Shaping a nanobody against a sulfur carrier protein

Let's begin with the surface our binder covers: a patch of strands and adjoining loops on the molybdopterin synthase sulfur carrier subunit from Bacteroidota. Nobody has measured binding here; every structure and effect we discuss is a computer prediction.

Here is the target: MGINVLLFGQVADITGKDILKIPVVKNTNELNQLLEKTYPALKSIKYSIAVNKKVIQENTALHNEDTVAILPPFSGG

And here is the starting nanobody: QLQLVESGGGLVQAGGSMRLSCAASRNITGHLNGWHRQAPGKQRELVAKIFKWLPLYADSVKGRFTISRDNTKNTVYLQMNSLKVEDTAVYYCAALDADTETYYWGQGTQVTVSS

Predicted structure:
């Protein structure tokens, strides 16, 4: 049970992880806060959040067993 | 205890296509699956990974390669299109158990792209 967090590129390098399973949080703002508390170096980079298959533009509700990807910035940005 | 066996590699002309398969000896539904490659004289690099429905790709292959998974066959695929000589490498299948953080690797399959 929980949220599956996929980590890619610079984010995976900073955390040393390719995937994390965390307890369910209410929304992507809370997820962001939890990740930056756990891995303070993430505060220094801009990253995008995708919930399931979709990059989100705003605070988004999360549910048990959702898959979230934390994507580092791409060039052309 | 989890075994991964790659197949589908071989020789292909630049611009061509090839599909790699990775058969798992047990259910891999809860695993992060991926393809990595190692070219001669280079470090192994991530090519693509997939968890459930969500695929992610290295920039060097984005738009040309597609990773997929067939849960009924415990098999992960890599469809490689528009192949370049620089894609020449040994391709390894990987599975990561998210709960134990244990990686499992296949033996690799050679892909050679000729000009």
């Amino acid at each position: 049970m929980g949220i599956n967090v996929l980590l890619f590129g610079q984010v995976a390098d900073i955390t040393g992880k390719d995937i994390l399973k965390i307890p369910v949080v209410k929304n992507t703002n809370e997820l962001n806060q939890l990740l930056e508390k756990t891995y303070p170096a993430l505060k220094s980079i801009k990253y995008s959040i995708a919930v399931n298959k979709k990059v989100i533009q705003e605070n988004t509700a999360l549910h048990n067993e959702d898959t979230v990807a934390i994507l580092p910035p791409f060039s052309g940005g | 205890q989890l075994q991964l066996v790659e197949s589908g590699g071989g020789l292909v002309q630049a611009g061509g296509s090839m599909r790699l398969s990775c058969a798992a000896s047990r259910n891999i539904t809860g695993h992060l699956n991926g393809w990595h490659r190692q070219a001669p004289g280079k470090q192994r690099e991530l090519v693509a990974k997939i968890f459930k429905w969500l695929p992610l790709y290295a920039d060097s292959v984005k738009g040309r390669f597609t990773i997929s998974r067939d849960n009924t066959k415990n098999t992960v695929y890599l469809q490689m299109n528009s192949l370049k000589v620089e894609d020449t490498a040994v391709y390894y299948c990987a599975a990561l158990d998210a709960d134990t953080e244990t990686y499992y690797w296949g033996q690799g399959t050679q892909v050679t792209v000729s000009s």

We number residues sequentially along each chain, without an antibody scheme. Each variant is made from the best design so far, the parent, and compared with it.

We start with Y103→R in the binder's CDR3 loop. The model cannot place the starting design reliably, so we don't know what its residues touch. With this mutation, predicted binding comes out about equal to the parent's. The placement stays uncertain, and we keep the parent.

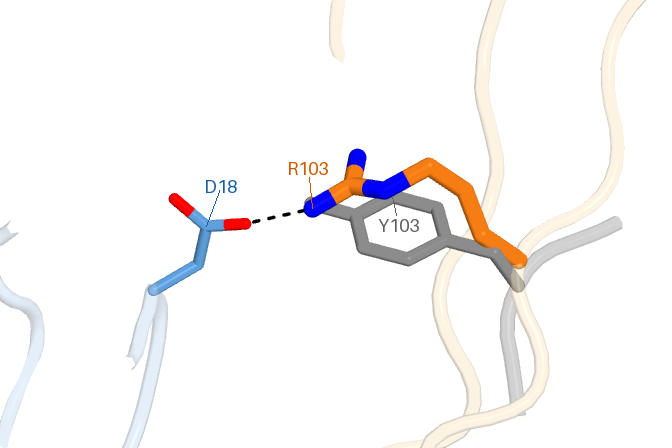
Y103→R near target D18, with the old side chain gray, the new one orange and the target blue. Only one of the repeated predictions is pictured each time, with dashes for its possible hydrogen bonds; the description keeps to bonds found in a majority of the models.

Next come K49→M, W53→E and L54→T in CDR2, with A98→Y in CDR3. Together they are predicted to weaken binding. There are no trustworthy contacts to explain why, and all are dropped.

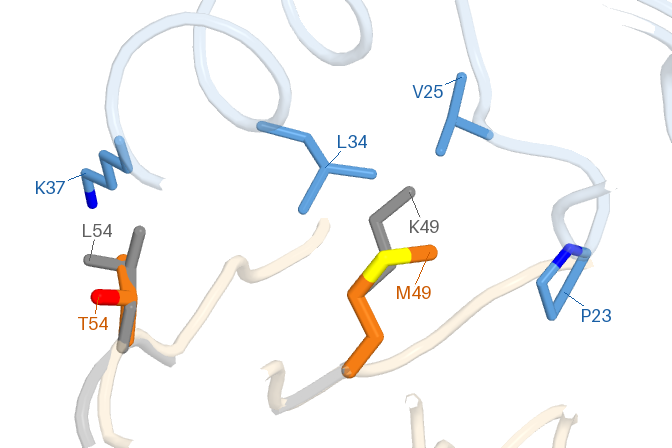
K49→M and L54→T with target P23, V25, L34 and K37, the old binder overlaid on the new pose.

Now take F51→P alone, in CDR2. The expected effect on affinity is detrimental, so phenylalanine stays. Proline removes an aromatic ring and constrains the backbone; either might matter, but we have no dependable complex to consult.

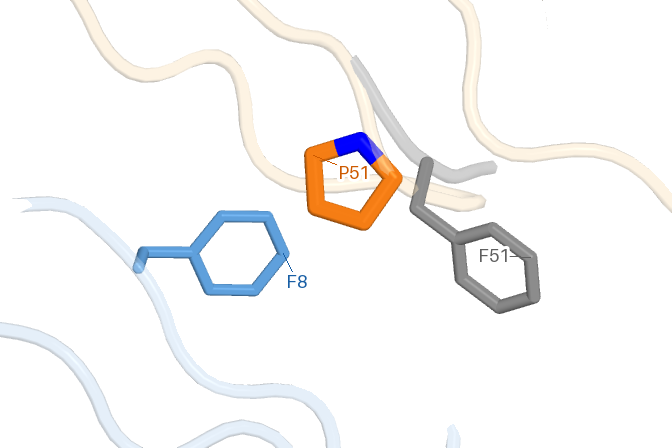
F51→P with target F8, the old binder overlaid on the new pose.

K49→R and K52→Y replace both CDR2 lysines. Per the model, the pair probably lowers affinity. The binding geometry remains unresolved, leaving the cause open, and neither is kept.

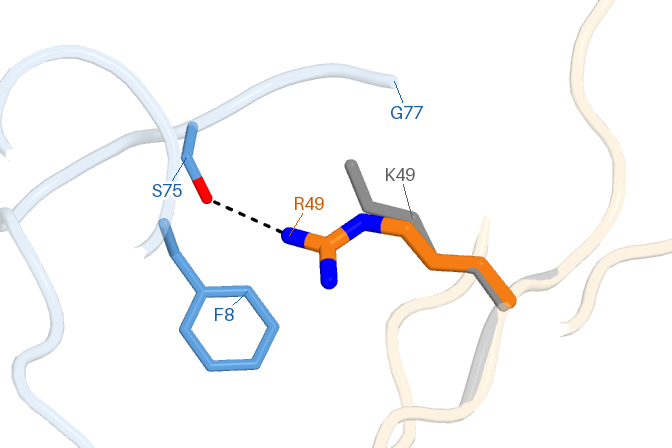
K49→R with target F8, S75 and G77, the old binder overlaid on the new pose.

What about G30→D, which puts an acid in CDR1? The predicted binding outlook is likely neutral. The nanobody still finds no definite position, and we stay with glycine.

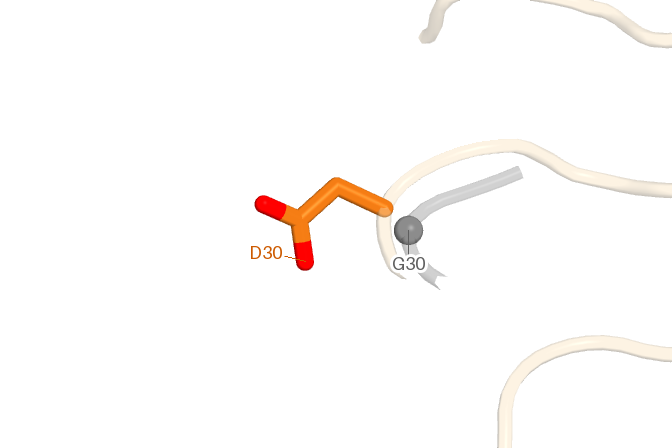
G30→D, with no target residue close enough to draw.

Now we combine K49→E, K52→N, L96→N and E101→D, making the binder more negative. With these, computed binding comes out level with the parent's. No reliable contacts emerge, and the parent stands.

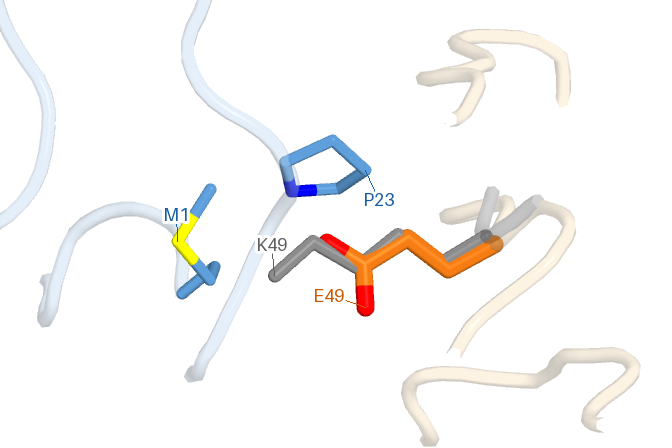
K49→E with target M1 and P23, the old binder overlaid on the new pose.

F51→L and Y103→N each remove an aromatic ring. The pair weakens modelled binding and is set aside. That echoes the earlier loss of binder F51, though we cannot separate these mutations or trace their contacts.

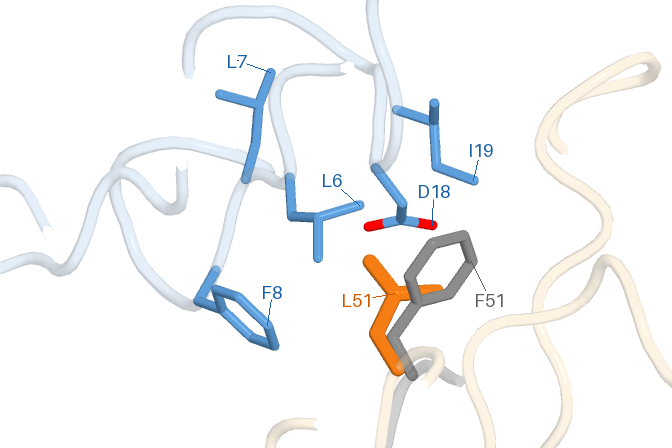
F51→L with target L6, L7, F8, D18 and I19, the old binder overlaid on the new pose.

L56→F enlarges a hydrophobic side chain in CDR2. No effect on affinity is expected. We can now locate the new ring, against target F8 and L71, but those contacts bring no evident advantage, so leucine remains.

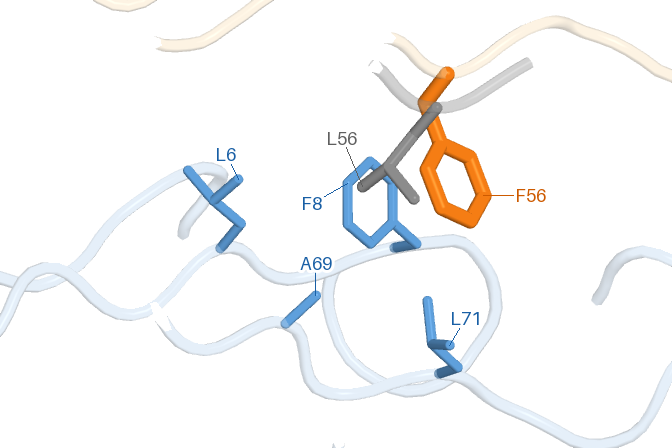
L56→F with target L6, F8, A69 and L71.

Over in CDR3, A98→P and E101→Q replace residues whose partners are unknown. The model says they probably boost affinity, and this becomes the parent. Binder P98 rests against target I19, while binder Q101 hydrogen-bonds to that isoleucine's backbone. Proline may steady the loop, and glutamine offers a hydrogen-bond donor that glutamate's side chain lacks; either or both could be responsible.

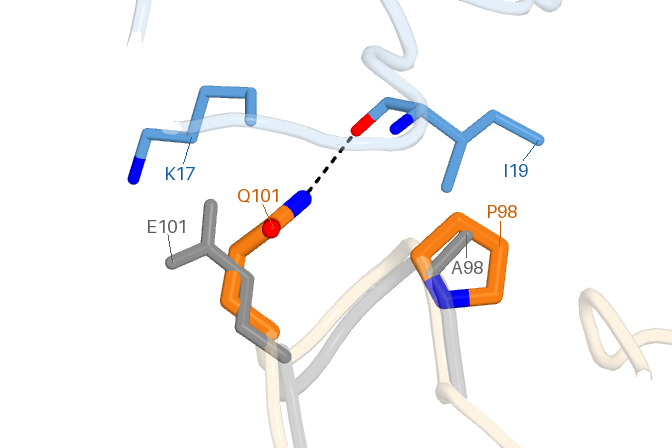
A98→P and E101→Q with target K17 and I19.

K52→D reverses the charge of a residue that only grazes target N4, E65 and T67. With aspartate, predicted binding comes out much like the parent's. The new side chain just brushes target T67, perhaps too lightly to matter in this setting, and we leave the parent alone.

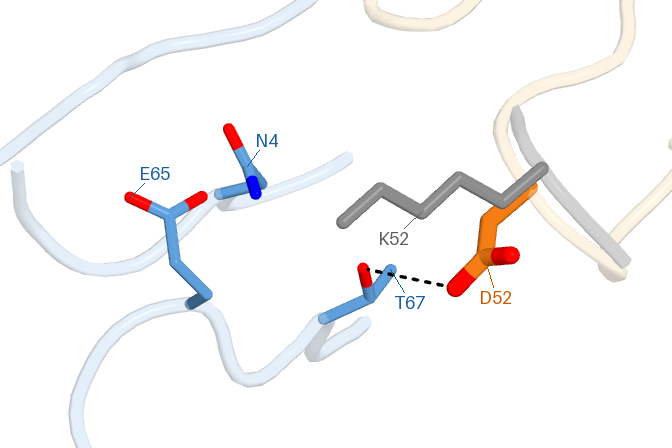
K52→D with target N4, E65 and T67.

Consider K49→Y with F51→V. The lysine lies against target L6 and F8, hydrogen-bonds to the L7 backbone and forms a salt bridge with D18; the phenylalanine sits on target N4, I19 and T67. The mutations are predicted to weaken binding greatly, and are discarded. The complex is no longer well defined, plausibly because a charge pair and a broad packing surface go together.

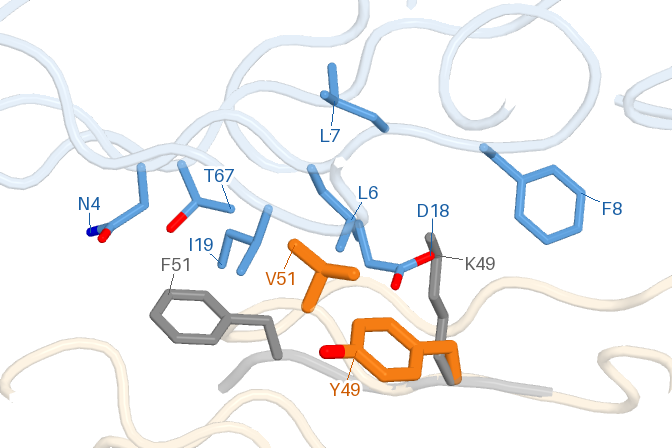
K49→Y and F51→V overlaid on the parent's pose, with target N4, L6, L7, F8, D18, I19 and T67.

F51→W and P98→L enlarge residues that both touch target I19, the phenylalanine also meeting N4 and T67. The expected effect on affinity is severely detrimental, so the parent stays. The variant has no reliable placement. Crowding around target I19 is one possibility, a looser CDR3 another.

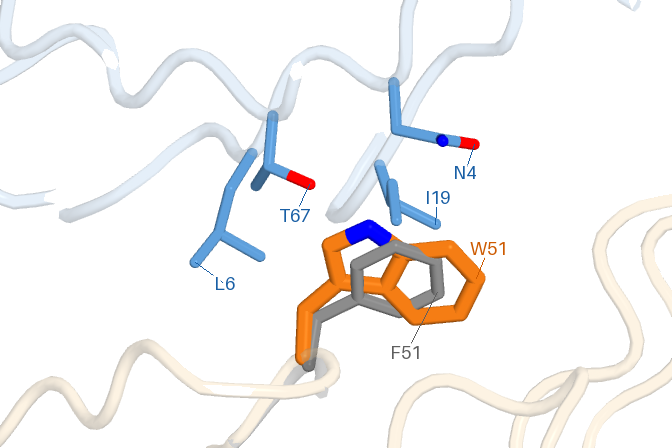
F51→W overlaid on the parent's pose, with target N4, L6, I19 and T67.

Next we have H31→Y, K52→D, P55→I and Y103→R. Binder H31 and P55 make no lasting contact, the lysine skims target N4, E65 and T67, and binder Y103 hydrogen-bonds to target D18. Per the model, this set probably raises affinity a great deal, and all of it passes into the new parent.

The nanobody shifts. Its D52 now sits against target T67 and hydrogen-bonds to it, and its R103 forms a salt bridge with target D18, while its Y31 and I55 find no steady partners. Binder W53 gains packing against target V51 and T67, plus a hydrogen bond to the T67 backbone. In exchange, binder K49 loses its bonds to target L7 and D18, and binder D99 its salt bridge to target K21. Since K52→D and Y103→R were each neutral alone in earlier parents, any benefit from them seems to depend on their company.

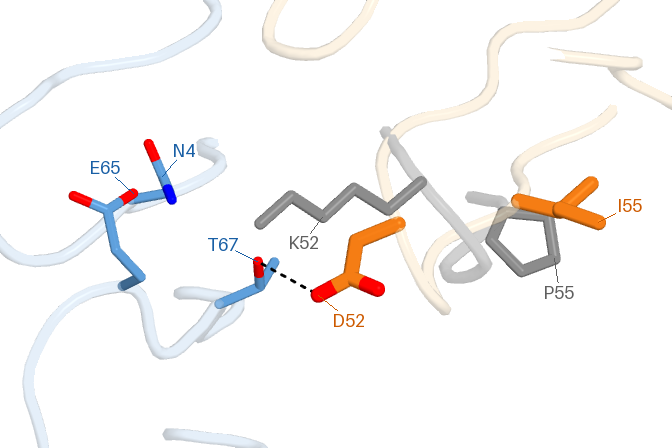
K52→D and P55→I with target N4, E65 and T67.

L54→V shortens a CDR2 side chain lying on target L6, F8 and A69. The predicted binding outlook is likely positive, and valine joins the parent. It keeps target L6 and F8 but lets go of A69. Meanwhile binder K49 regains its salt bridge with target D18, and binder W53 reaches target V68. A smaller, still hydrophobic residue may let its neighbours settle closer.

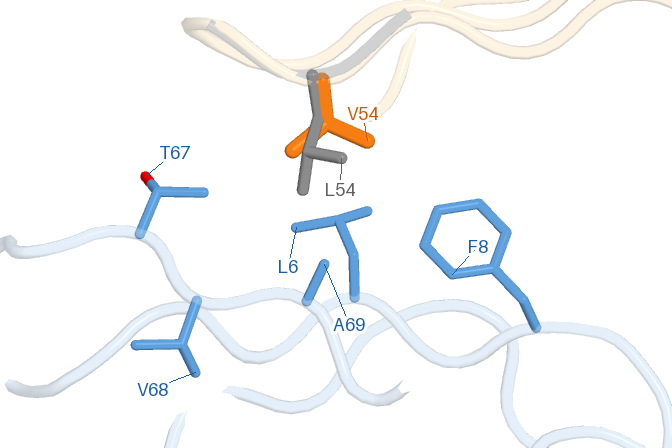
L54→V with target L6, F8, T67, V68 and A69.

Now F51→W comes alone, at a ring nestled among target N4, L6, I19 and T67. With tryptophan, computed binding comes out far weaker than the parent's, so we retain phenylalanine. The new ring keeps those partners and even hydrogen-bonds to target T67. But binder K49, W53 and L96 lose their packing against target F8, V68 and I19, respectively. The extra bulk probably disturbs the surrounding fit.

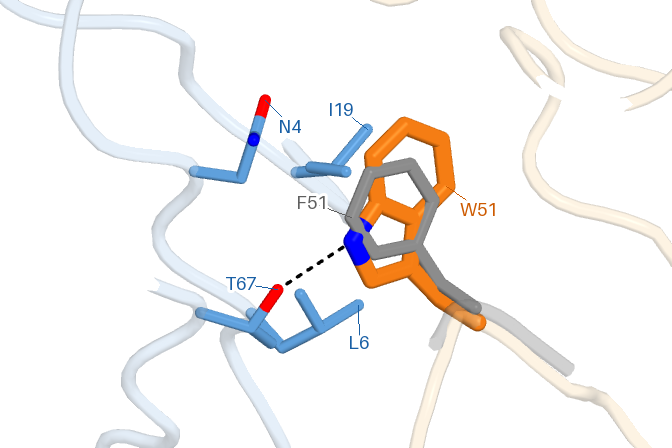
F51→W with target N4, L6, I19 and T67.

Take L32→V, D52→K, P98→A and Q101→E together. The leucine, in CDR1, touches target L6, D18 and I19, and the aspartate bonds to target T67. The proline and glutamine hold target I19, with the glutamine also against K17. This set sharply weakens predicted binding and is dropped. No dependable arrangement survives, perhaps because all the binding loops are disturbed at once.

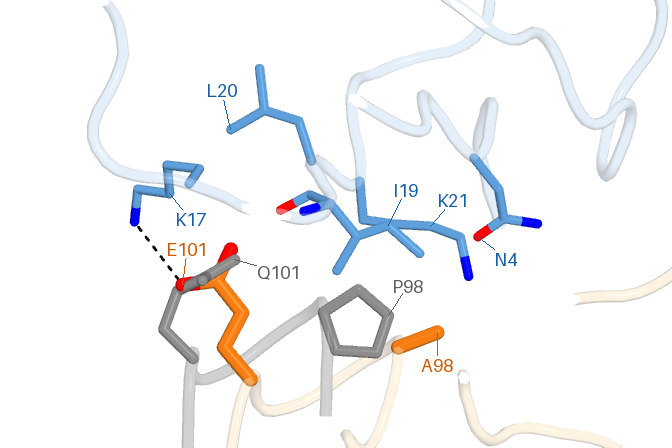
P98→A and Q101→E with target N4, K17, I19, L20 and K21.

Another variant carries K49→R, W53→F, P98→L and D99→P. The lysine engages target F8 and D18; the tryptophan spans target A50 through K53, T67 and V68. The proline meets target I19, and the aspartate grazes target K21. The expected effect on affinity is strongly detrimental, and the parent stands. The new contacts are uncertain. Phenylalanine cannot reproduce tryptophan's reach or side-chain hydrogen bonding, and moving a proline may reshape CDR3, but we cannot single out a cause.

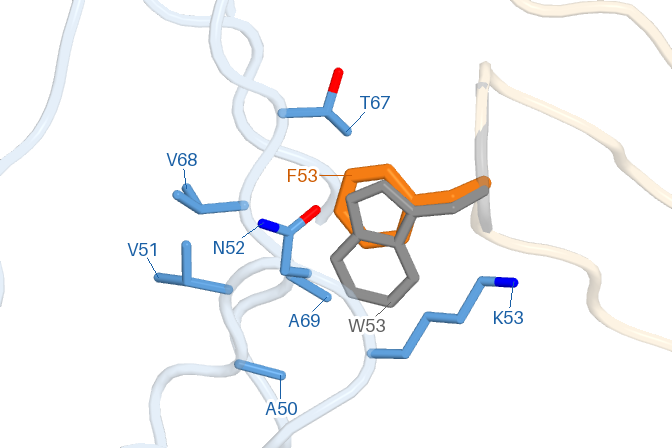
W53→F overlaid on the parent's pose, with target A50 through K53 and T67 through A69.

D52→K, by itself, replaces the aspartate that touches and hydrogen-bonds to target T67. According to the model, it probably lowers affinity steeply, so aspartate stays. Lysine only skims target E65 and T67. Binder W53 loses target V68 and binder Q101 loses target K17, although binder D99 recovers its salt bridge with target K21. The opposite swap was neutral earlier, which suggests aspartate matters once the surrounding interface positions it to bond.

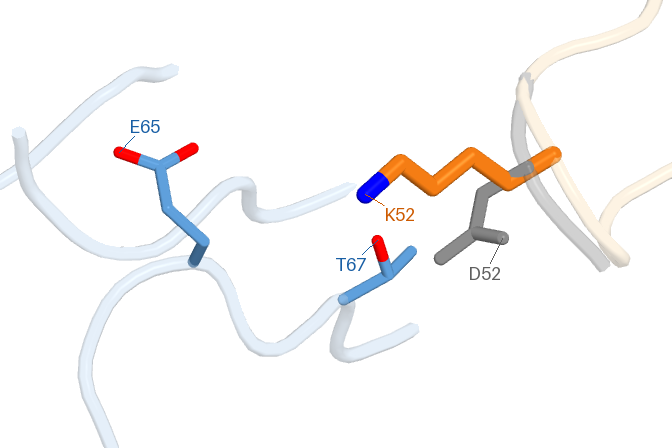
D52→K with target E65 and T67.

Our best design, then, carries H31→Y, K52→D, L54→V, P55→I, A98→P, E101→Q and Y103→R. It is predicted to bind far better than the start, with a confidently modelled interface.

Here is its sequence: QLQLVESGGGLVQAGGSMRLSCAASRNITGYLNGWHRQAPGKQRELVAKIFDWVILYADSVKGRFTISRDNTKNTVYLQMNSLKVEDTAVYYCAALDPDTQTRYWGQGTQVTVSS

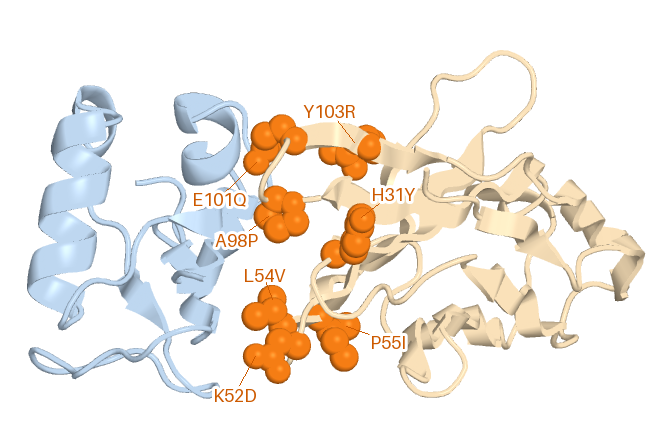
The whole final complex, target pale blue and binder pale orange, with side chains that differ from the start as orange spheres.

So what does this target want? The predictions favor a hydrophobic cover over target L6, F8 and I19, supplied by binder L32, F51, V54, L56, L96 and P98. Size matters here: the binder does best with phenylalanine at 51 and compact valine at 54, while its broad W53 stretches across target A50 through K53 and bonds to the T67 backbone.

Around that core, they favor well-placed polar groups: binder D52 for target T67, binder Q101 for the target's I19 backbone, and positive binder K49 and R103 for target D18. Support for the choices at binder 32, 49, 53, 98, 101 and 103 rests on contacts and grouped mutations, so hold those more loosely. The clearest things to avoid in the binder are proline or tryptophan at 51 and, once this interface has formed, lysine at 52. Above all, the predictions favor side chains that fit without costing their neighbours their contacts.